Reading swaps in a nanobody against ApaG

The binder covers a stretch of beta strands on ApaG, a Co2+/Mg2+ efflux protein from Larsenimonas, along with an adjoining acidic helix and loop. The surface mixes charged side chains with exposed valines. All structures here are computed, so every effect on binding is a prediction, not a measurement.

Target sequence: MIDDPAAVIDVRVSPEYVAEDSDLKEGSFVFNYDVEIHNHGEQEVQLLRRYWRITQGSGQVQEVRGEGVVGEKPLIAGRGYFSYRSRAVMDCEVGVMEGSYTFSGDGGVEFEVSIPPFRLSPPNSVH

Starting nanobody: DVQLVESGGGLVQPGGSLRLSCAASESLSSIKILAWYRQGPGEQRELVAVIFASGYTEYADSVKGRFTISRDNAKNMVYLLMSNLRPEDTAVYYCNRIGKSPWGQGTQVTVSS

Computed backbone of the complex, before any changes:
Amino acid sequence: MIDDPAAVIDVRVSPEYVAEDSDLKEGSFVFNYDVEIHNHGEQEVQLLRRYWRITQGSGQVQEVRGEGVVGEKPLIAGRGYFSYRSRAVMDCEVGVMEGSYTFSGDGGVEFEVSIPPFRLSPPNSVH
Amino acid sequence: DVQLVESGGGLVQPGGSLRLSCAASESLSSIKILAWYRQGPGEQRELVAVIFASGYTEYADSVKGRFTISRDNAKNMVYLLMSNLRPEDTAVYYCNRIGKSPWGQGTQVTVSS
């Protein structure tokens, strides 16, 4: 049996369209995304780096890489969690967001948790 | 069409401060998202700071805590206050509506000891 430290980390992302800051005339579509990171394991982990890719309906791709999140490299205790909010700006109404986090676990060993693609779209979009 | 004109660049010593200005051709209240970008020698243009109509701001990791974006609706101006400047902040700085063409001429900031 192979231990996978990523298997006990659950990342939940909830996007929300921000009409107040969006500009339909200029084609700017603003989304908040709320992230919850749950550590279901017993060992503390530390979030070190983030990666995001946003593929827009226009075909334009944005990538973001950086240290930590929201100015922190949070320590997430065993059976604990961490949450934060950030923003994405797209040039069309629809896009797909995906990414990963790099954590440091027991013994300083680094591992990656992938975030499966999820859709960004305003409420009331019709197919 | 909104025109944005950058100014306020110059030569400054490390640790120094500068305030960049961006004059808008239309009322800022009609412009939802404004940003400062920079392009260093031989580098790609990178996003430095963003200000939204709500007042929400975001900064690149490299400038967080040192730079402040703000807007003055009465003067149709957007500002970038740069503090504790470092040689790696040397770049041409651009004001833009979050990556929309066309780009202005920019304003040169040079940080040199």

Numbering runs sequentially along each chain, not by an antibody scheme. The nanobody's CDR1 and CDR3 meet the target's acidic segment from Glu20 to Glu26, while CDR2 extends from the target's Asp21 across to Ser86, Arg87 and Val89. All swaps are in the nanobody. Each design is compared with the parent sequence, meaning the best so far, which stays in place unless a replacement is stated.

What does F52T do in CDR2?

Result: The modelled interaction gets much weaker. The binder's Phe52 rests against the target's Asp21, Val30, Arg87 and Val89, whereas the threonine design has no reliable placement. A small polar side chain probably cannot cover this partly hydrophobic patch.

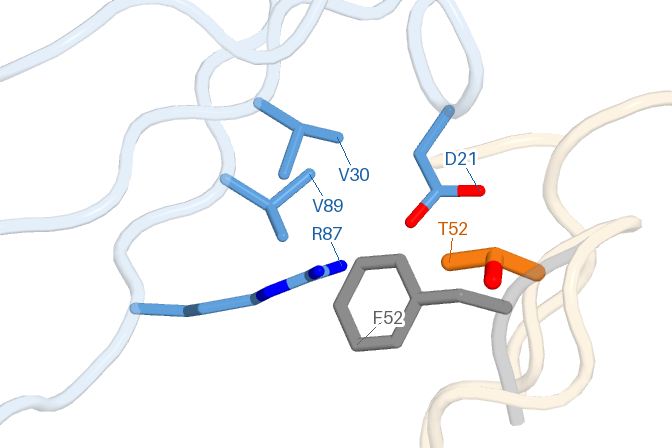
F52T beside the target's Asp21, Val30, Arg87 and Val89, with the old side chain gray, the new one orange and target residues blue. The close-ups each come from a single predicted structure, whose polar contacts are dashed; some don't hold up in repeat predictions, and the text doesn't count them.

How does K32I/E58D, spanning CDR1 and CDR2, compare?

Result: It is far inferior by the score. The binder's Lys32 hydrogen-bonds to the backbone of target Glu20 and touches Asp23, while its Glu58 bonds to target Ser86 and the Arg87 backbone. The variant's position is uncertain. Lost charge at 32 or shorter reach at 58 could be responsible.

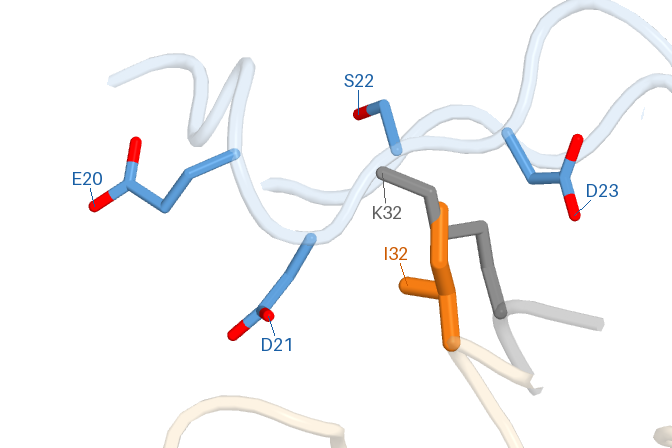
K32I with target residues Glu20 to Asp23.

What happens with F52K?

Result: The design is predicted to bind much more weakly, with no dependable pose. Lysine might complement the target's Asp21, but it also brings positive charge toward Arg87 and offers the valines no flat ring.

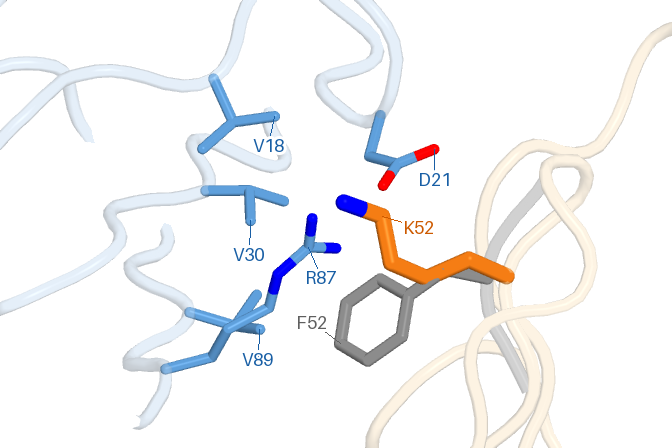
F52K overlaid on the parent's pose, near target Asp21, Val30, Arg87 and Val89.

How does F52H/R97D fare?

Result: The modelled interaction weakens sharply, leaving no trustworthy arrangement. Histidine is smaller and more polar than phenylalanine. In CDR3, the binder's Arg97 forms a salt bridge with target Glu26, which aspartate would tend to repel. Either swap could explain the loss.

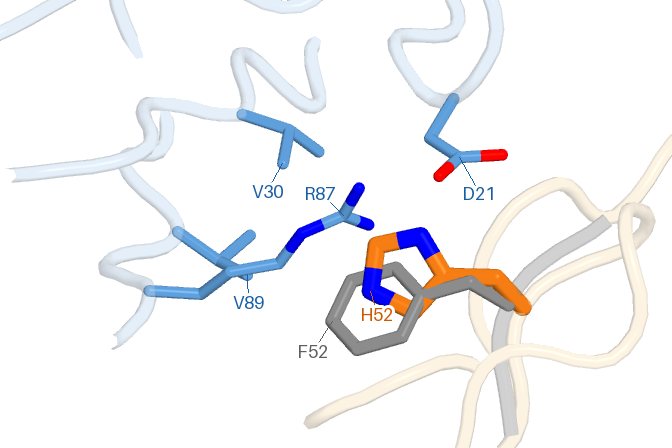
F52H overlaid on the parent's pose, among target Asp21, Val30, Arg87 and Val89.

What is the effect of A53E in CDR2?

Result: Predicted binding is much weaker. The binder's Ala53 only grazes target Asp21, and the glutamate design cannot be placed with confidence. A larger, negative side chain probably crowds or repels that aspartate.

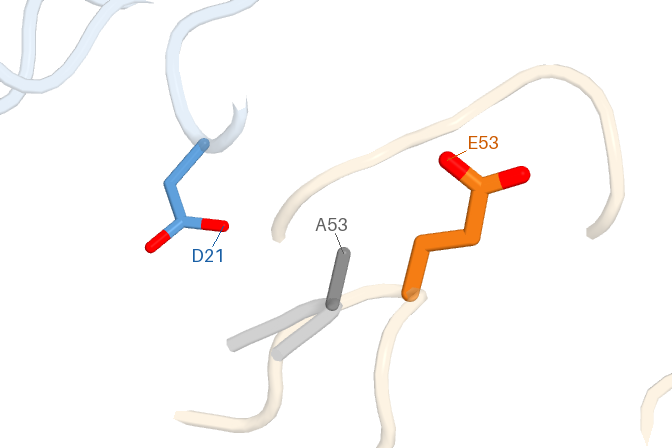
A53E next to target Asp21.

Where does F52L rank?

Result: By the score it is far inferior, and its pose is unresolved. Leucine keeps the hydrophobic character, so that alone seems insufficient. The ring's flat shape may be what fits between the target's valines and Arg87.

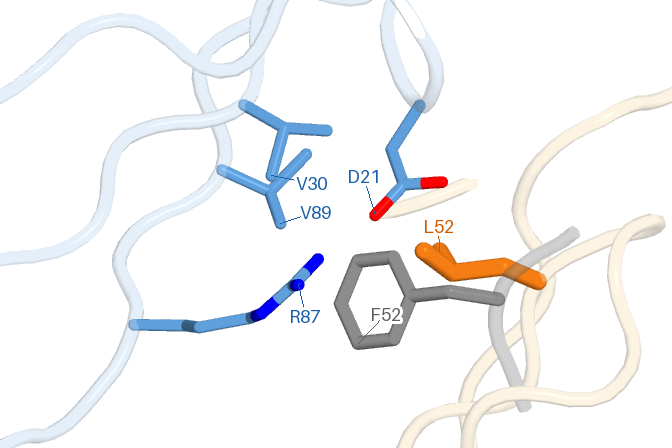
F52L with target Asp21, Val30, Arg87 and Val89.

What follows from E58R/K100S?

Result: The modelled interaction becomes far weaker, with no settled pose. Arginine at 58 would bring like charge toward target Arg87. In CDR3, serine may be too short to replace the hydrogen bond from the binder's Lys100 to the backbone of target Glu26. The effects cannot be separated here.

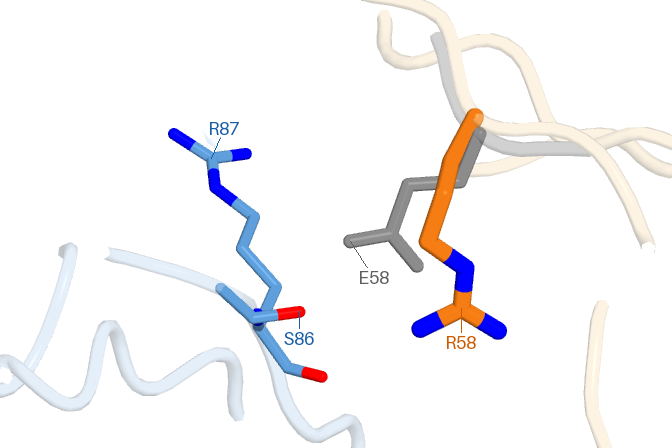
E58R overlaid on the parent's pose, beside target Ser86 and Arg87.

What does K100H do?

Result: This design is predicted to bind far more weakly and has no reliable placement. Histidine is shorter than lysine and mostly uncharged, which suggests that reach, positive charge or both matter near the target's Glu26.

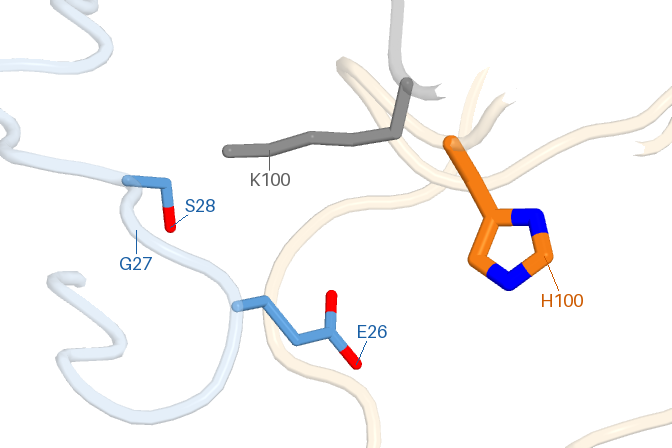
K100H near target Glu26, Gly27 and Ser28.

How does E58Q compare?

Result: The modelled interaction gets much stronger, and this design becomes the parent sequence. The binder's Gln58 keeps the hydrogen bonds to target Ser86 and the Arg87 backbone, and now also lies against Arg87. Glutamine has glutamate's reach, but its neutral amide can both donate and accept hydrogen bonds, which plausibly suits an exposed strand edge.

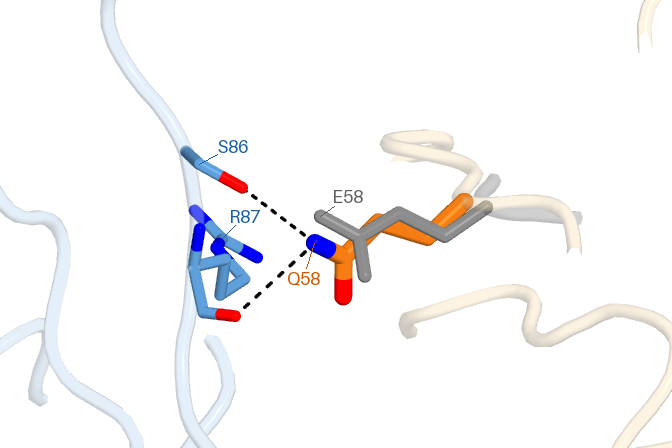
E58Q beside target Ser86 and Arg87.

With E58Q carried forward, what does S54R/I98A do?

Result: It is far inferior by the score, and its position is uncertain. The binder's Ser54, in CDR2, hydrogen-bonds to target Asp21 through both backbone and side chain, a close fit that arginine may disrupt. Its Ile98, in CDR3, merely brushes target Ser28, but that swap cannot be cleared of blame.

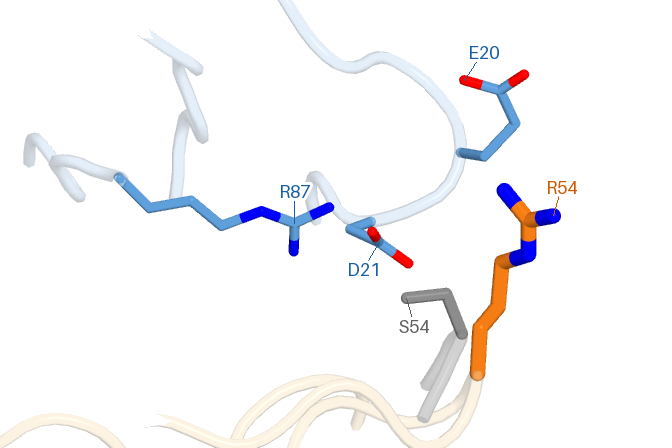
S54R with target Glu20, Asp21 and Arg87.

What about Y56R/Q58R, both in CDR2?

Result: Predicted binding falls steeply, and no dependable pose emerges. The binder's Tyr56 and Gln58 both lean on target Arg87, so arginines there would probably be repelled.

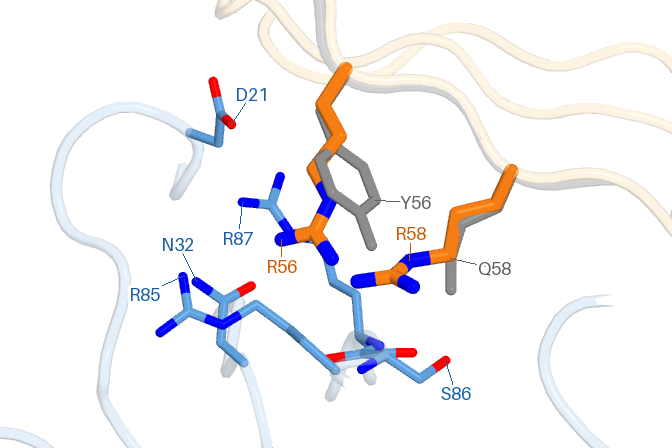
Y56R/Q58R overlaid on the parent's pose, near target Asp21, Arg85, Ser86 and Arg87.

How does Y56Q fare?

Result: The modelled interaction is essentially unchanged, and the parent sequence keeps its tyrosine. Glutamine lies against target Arg87 as tyrosine does, so this contact apparently does not need a ring.

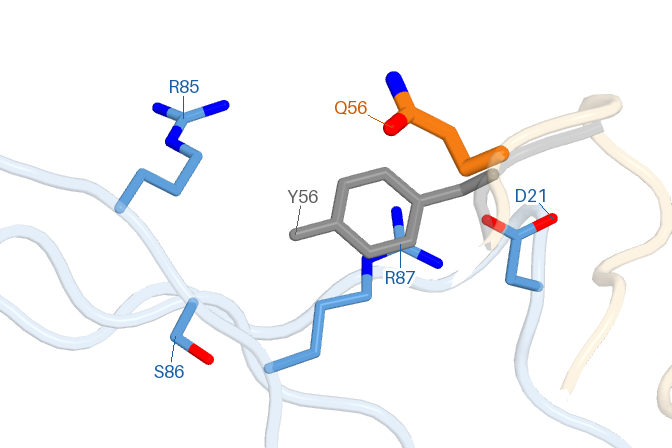
Y56Q with target Asp21, Arg85, Ser86 and Arg87.

What comes of K32P/Y56F?

Result: The design is predicted to bind more weakly. In the parent, the binder's Lys32 hydrogen-bonds to the backbone of target Glu20 and Ser22. Proline touches Asp21, Ser22 and Asp23 but makes neither bond, while the binder's Phe56 stays against target Arg87.

Elsewhere, the binder's Arg97 gains a salt bridge to target Asp23 and contact with Glu26, and its Ile98 reaches target Val89. The lost hydrogen bonds may outweigh these gains, though neither swap is tested alone.

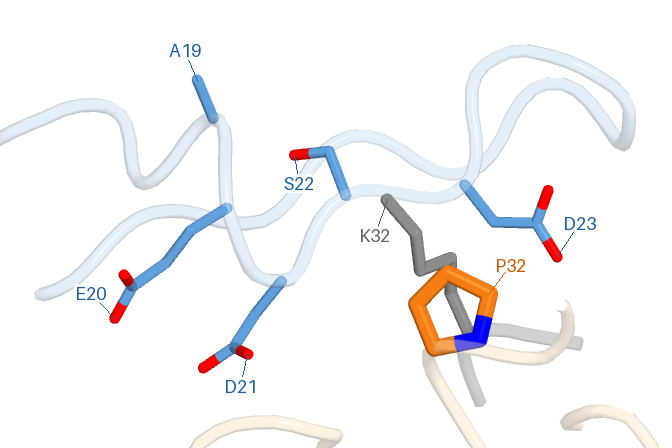
K32P with target residues Ala19 to Asp23.

How does Y56W/I98F compare?

Result: It is superior by the score and becomes the parent sequence. The binder's Trp56 spreads over target Arg85, Ser86 and Arg87, where tyrosine meets only Arg87. Its Phe98 settles against target Val89, where isoleucine just skims Ser28. Both larger rings plausibly bury more surface, but the credit belongs to the pair.

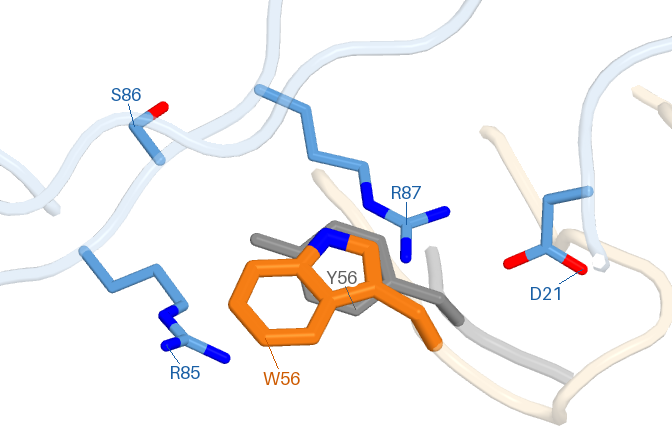
Y56W with target Asp21, Arg85, Ser86 and Arg87.

With Y56W/E58Q/I98F in place, what does K32H/F52L do?

Result: The modelled interaction gets far weaker, with no credible placement. The design gives up both the lysine that bonds to the target's Glu20 and Ser22 and the ring over Val30 and Val89. F52L alone causes a large drop in the starting design, so little can be inferred about His32.

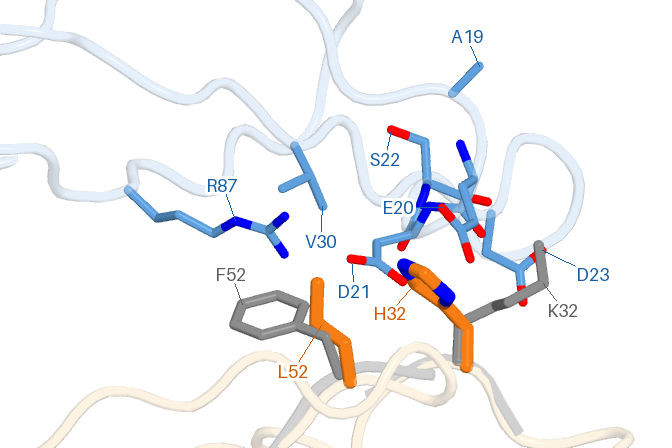
K32H/F52L overlaid on the parent's pose, near target Ala19 to Asp23, Val30 and Arg87.

Where does F52W/Q58N rank?

Result: It is far inferior by the score. The binder's Trp52 touches the same target residues as phenylalanine, but Asn58 loses the hydrogen bonds to target Ser86 and Arg87 and hardly reaches the latter. The parent's bond from the Ala53 backbone to target Asp21 also disappears. Asparagine may be too short, or tryptophan may displace the loop.

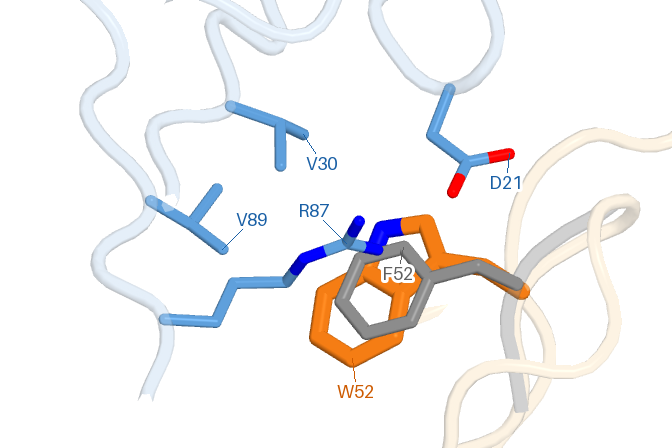
F52W among target Asp21, Val30, Arg87 and Val89.

What happens with F52G?

Result: The design is predicted to bind much more weakly, and its pose is unresolved. Removing the side chain presumably leaves a gap over the target's valines and loosens CDR2.

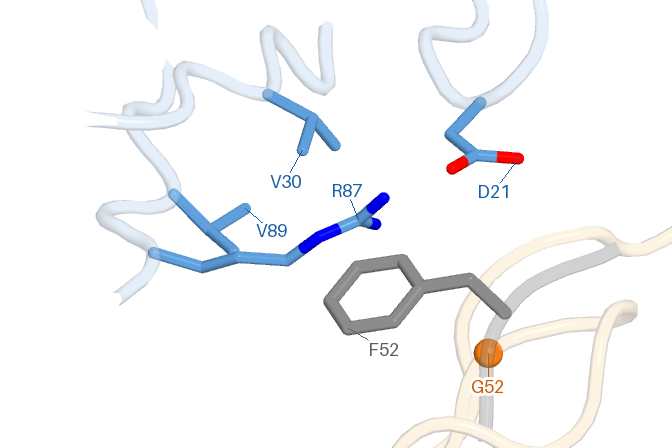
F52G with target Asp21, Val30, Arg87 and Val89.

What is the effect of F52M?

Result: The modelled interaction is much weaker, without a reliable arrangement. Methionine is large and hydrophobic but flexible. As with leucine, this suggests that the target's patch prefers a rigid, flat ring.

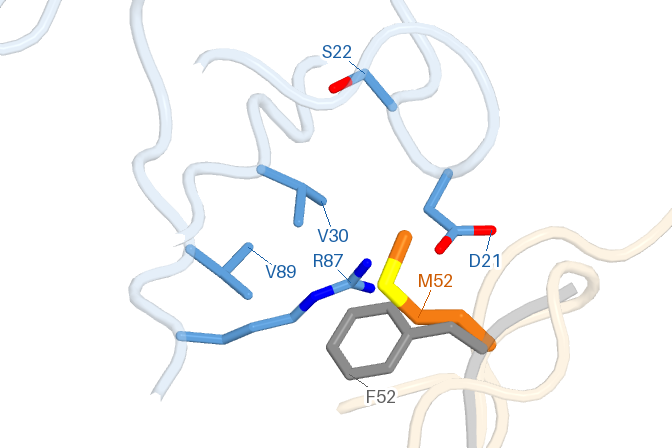
F52M overlaid on the parent's pose, near target Asp21, Val30, Arg87 and Val89.

How does I33R/F98L, in CDR1 and CDR3, fare?

Result: Predicted binding is far weaker. The binder's Ile33 lightly touches target Asp21, Ser28, Val30 and Val89, while arginine skims only Ser28 and Val89. Its Leu98 meets target Glu26 instead of Val89. Hydrogen bonds from the binder's Lys32, Ala53 and Lys100 to target Ser22, Asp21 and Glu26, respectively, also vanish. This suggests a wider shift that cannot be assigned to either swap.

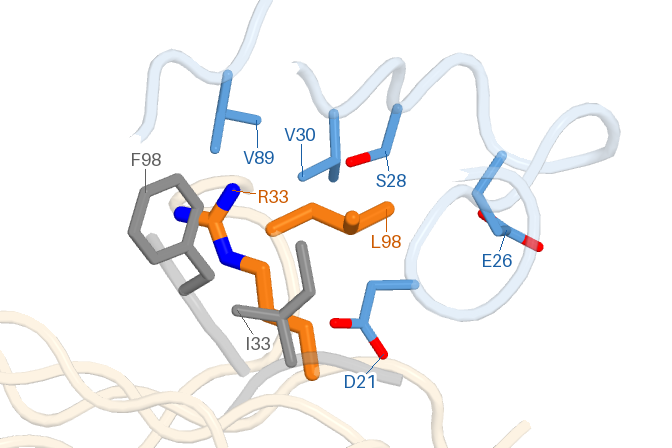
I33R/F98L with target Asp21, Glu26, Ser28, Val30 and Val89.

The best design overall carries Y56W/E58Q/I98F. It is predicted to bind far more tightly than the starting nanobody, although its modelled interface is only moderately certain.

Final sequence: DVQLVESGGGLVQPGGSLRLSCAASESLSSIKILAWYRQGPGEQRELVAVIFASGWTQYADSVKGRFTISRDNAKNMVYLLMSNLRPEDTAVYYCNRFGKSPWGQGTQVTVSS

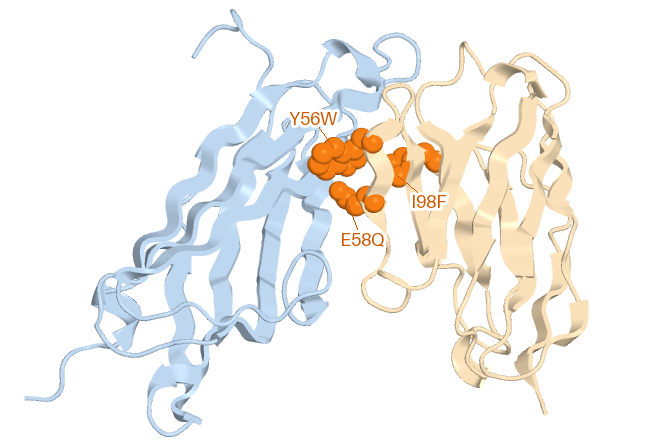
The whole final complex, with the target pale blue, the binder pale orange and side chains that differ from the start as orange spheres.

The predictions favor phenylalanine at binder position 52, covering the target's Asp21, Val30, Arg87 and Val89, and glutamine at 58, long enough to hydrogen-bond with target Ser86 and Arg87. Tryptophan at 56 and phenylalanine at 98 are favored as a pair, covering the target's Arg85 to Arg87 and Val89.

Along the target's acidic segment, the models favor keeping the binder's small Ala53 and Ser54 at Asp21 and its positive Lys32, Arg97 and Lys100, although only positions 53 and 100 are tested alone. In the framework, the binder's Asp61 pairs with target Arg50 and its Lys64 touches target Val70 and Gly71, both untested. The predictions argue against losing the ring at 52, placing acids near the target's Asp21 or Glu26 and, more tentatively, shortening position 58 or pointing arginines at the target's Arg87.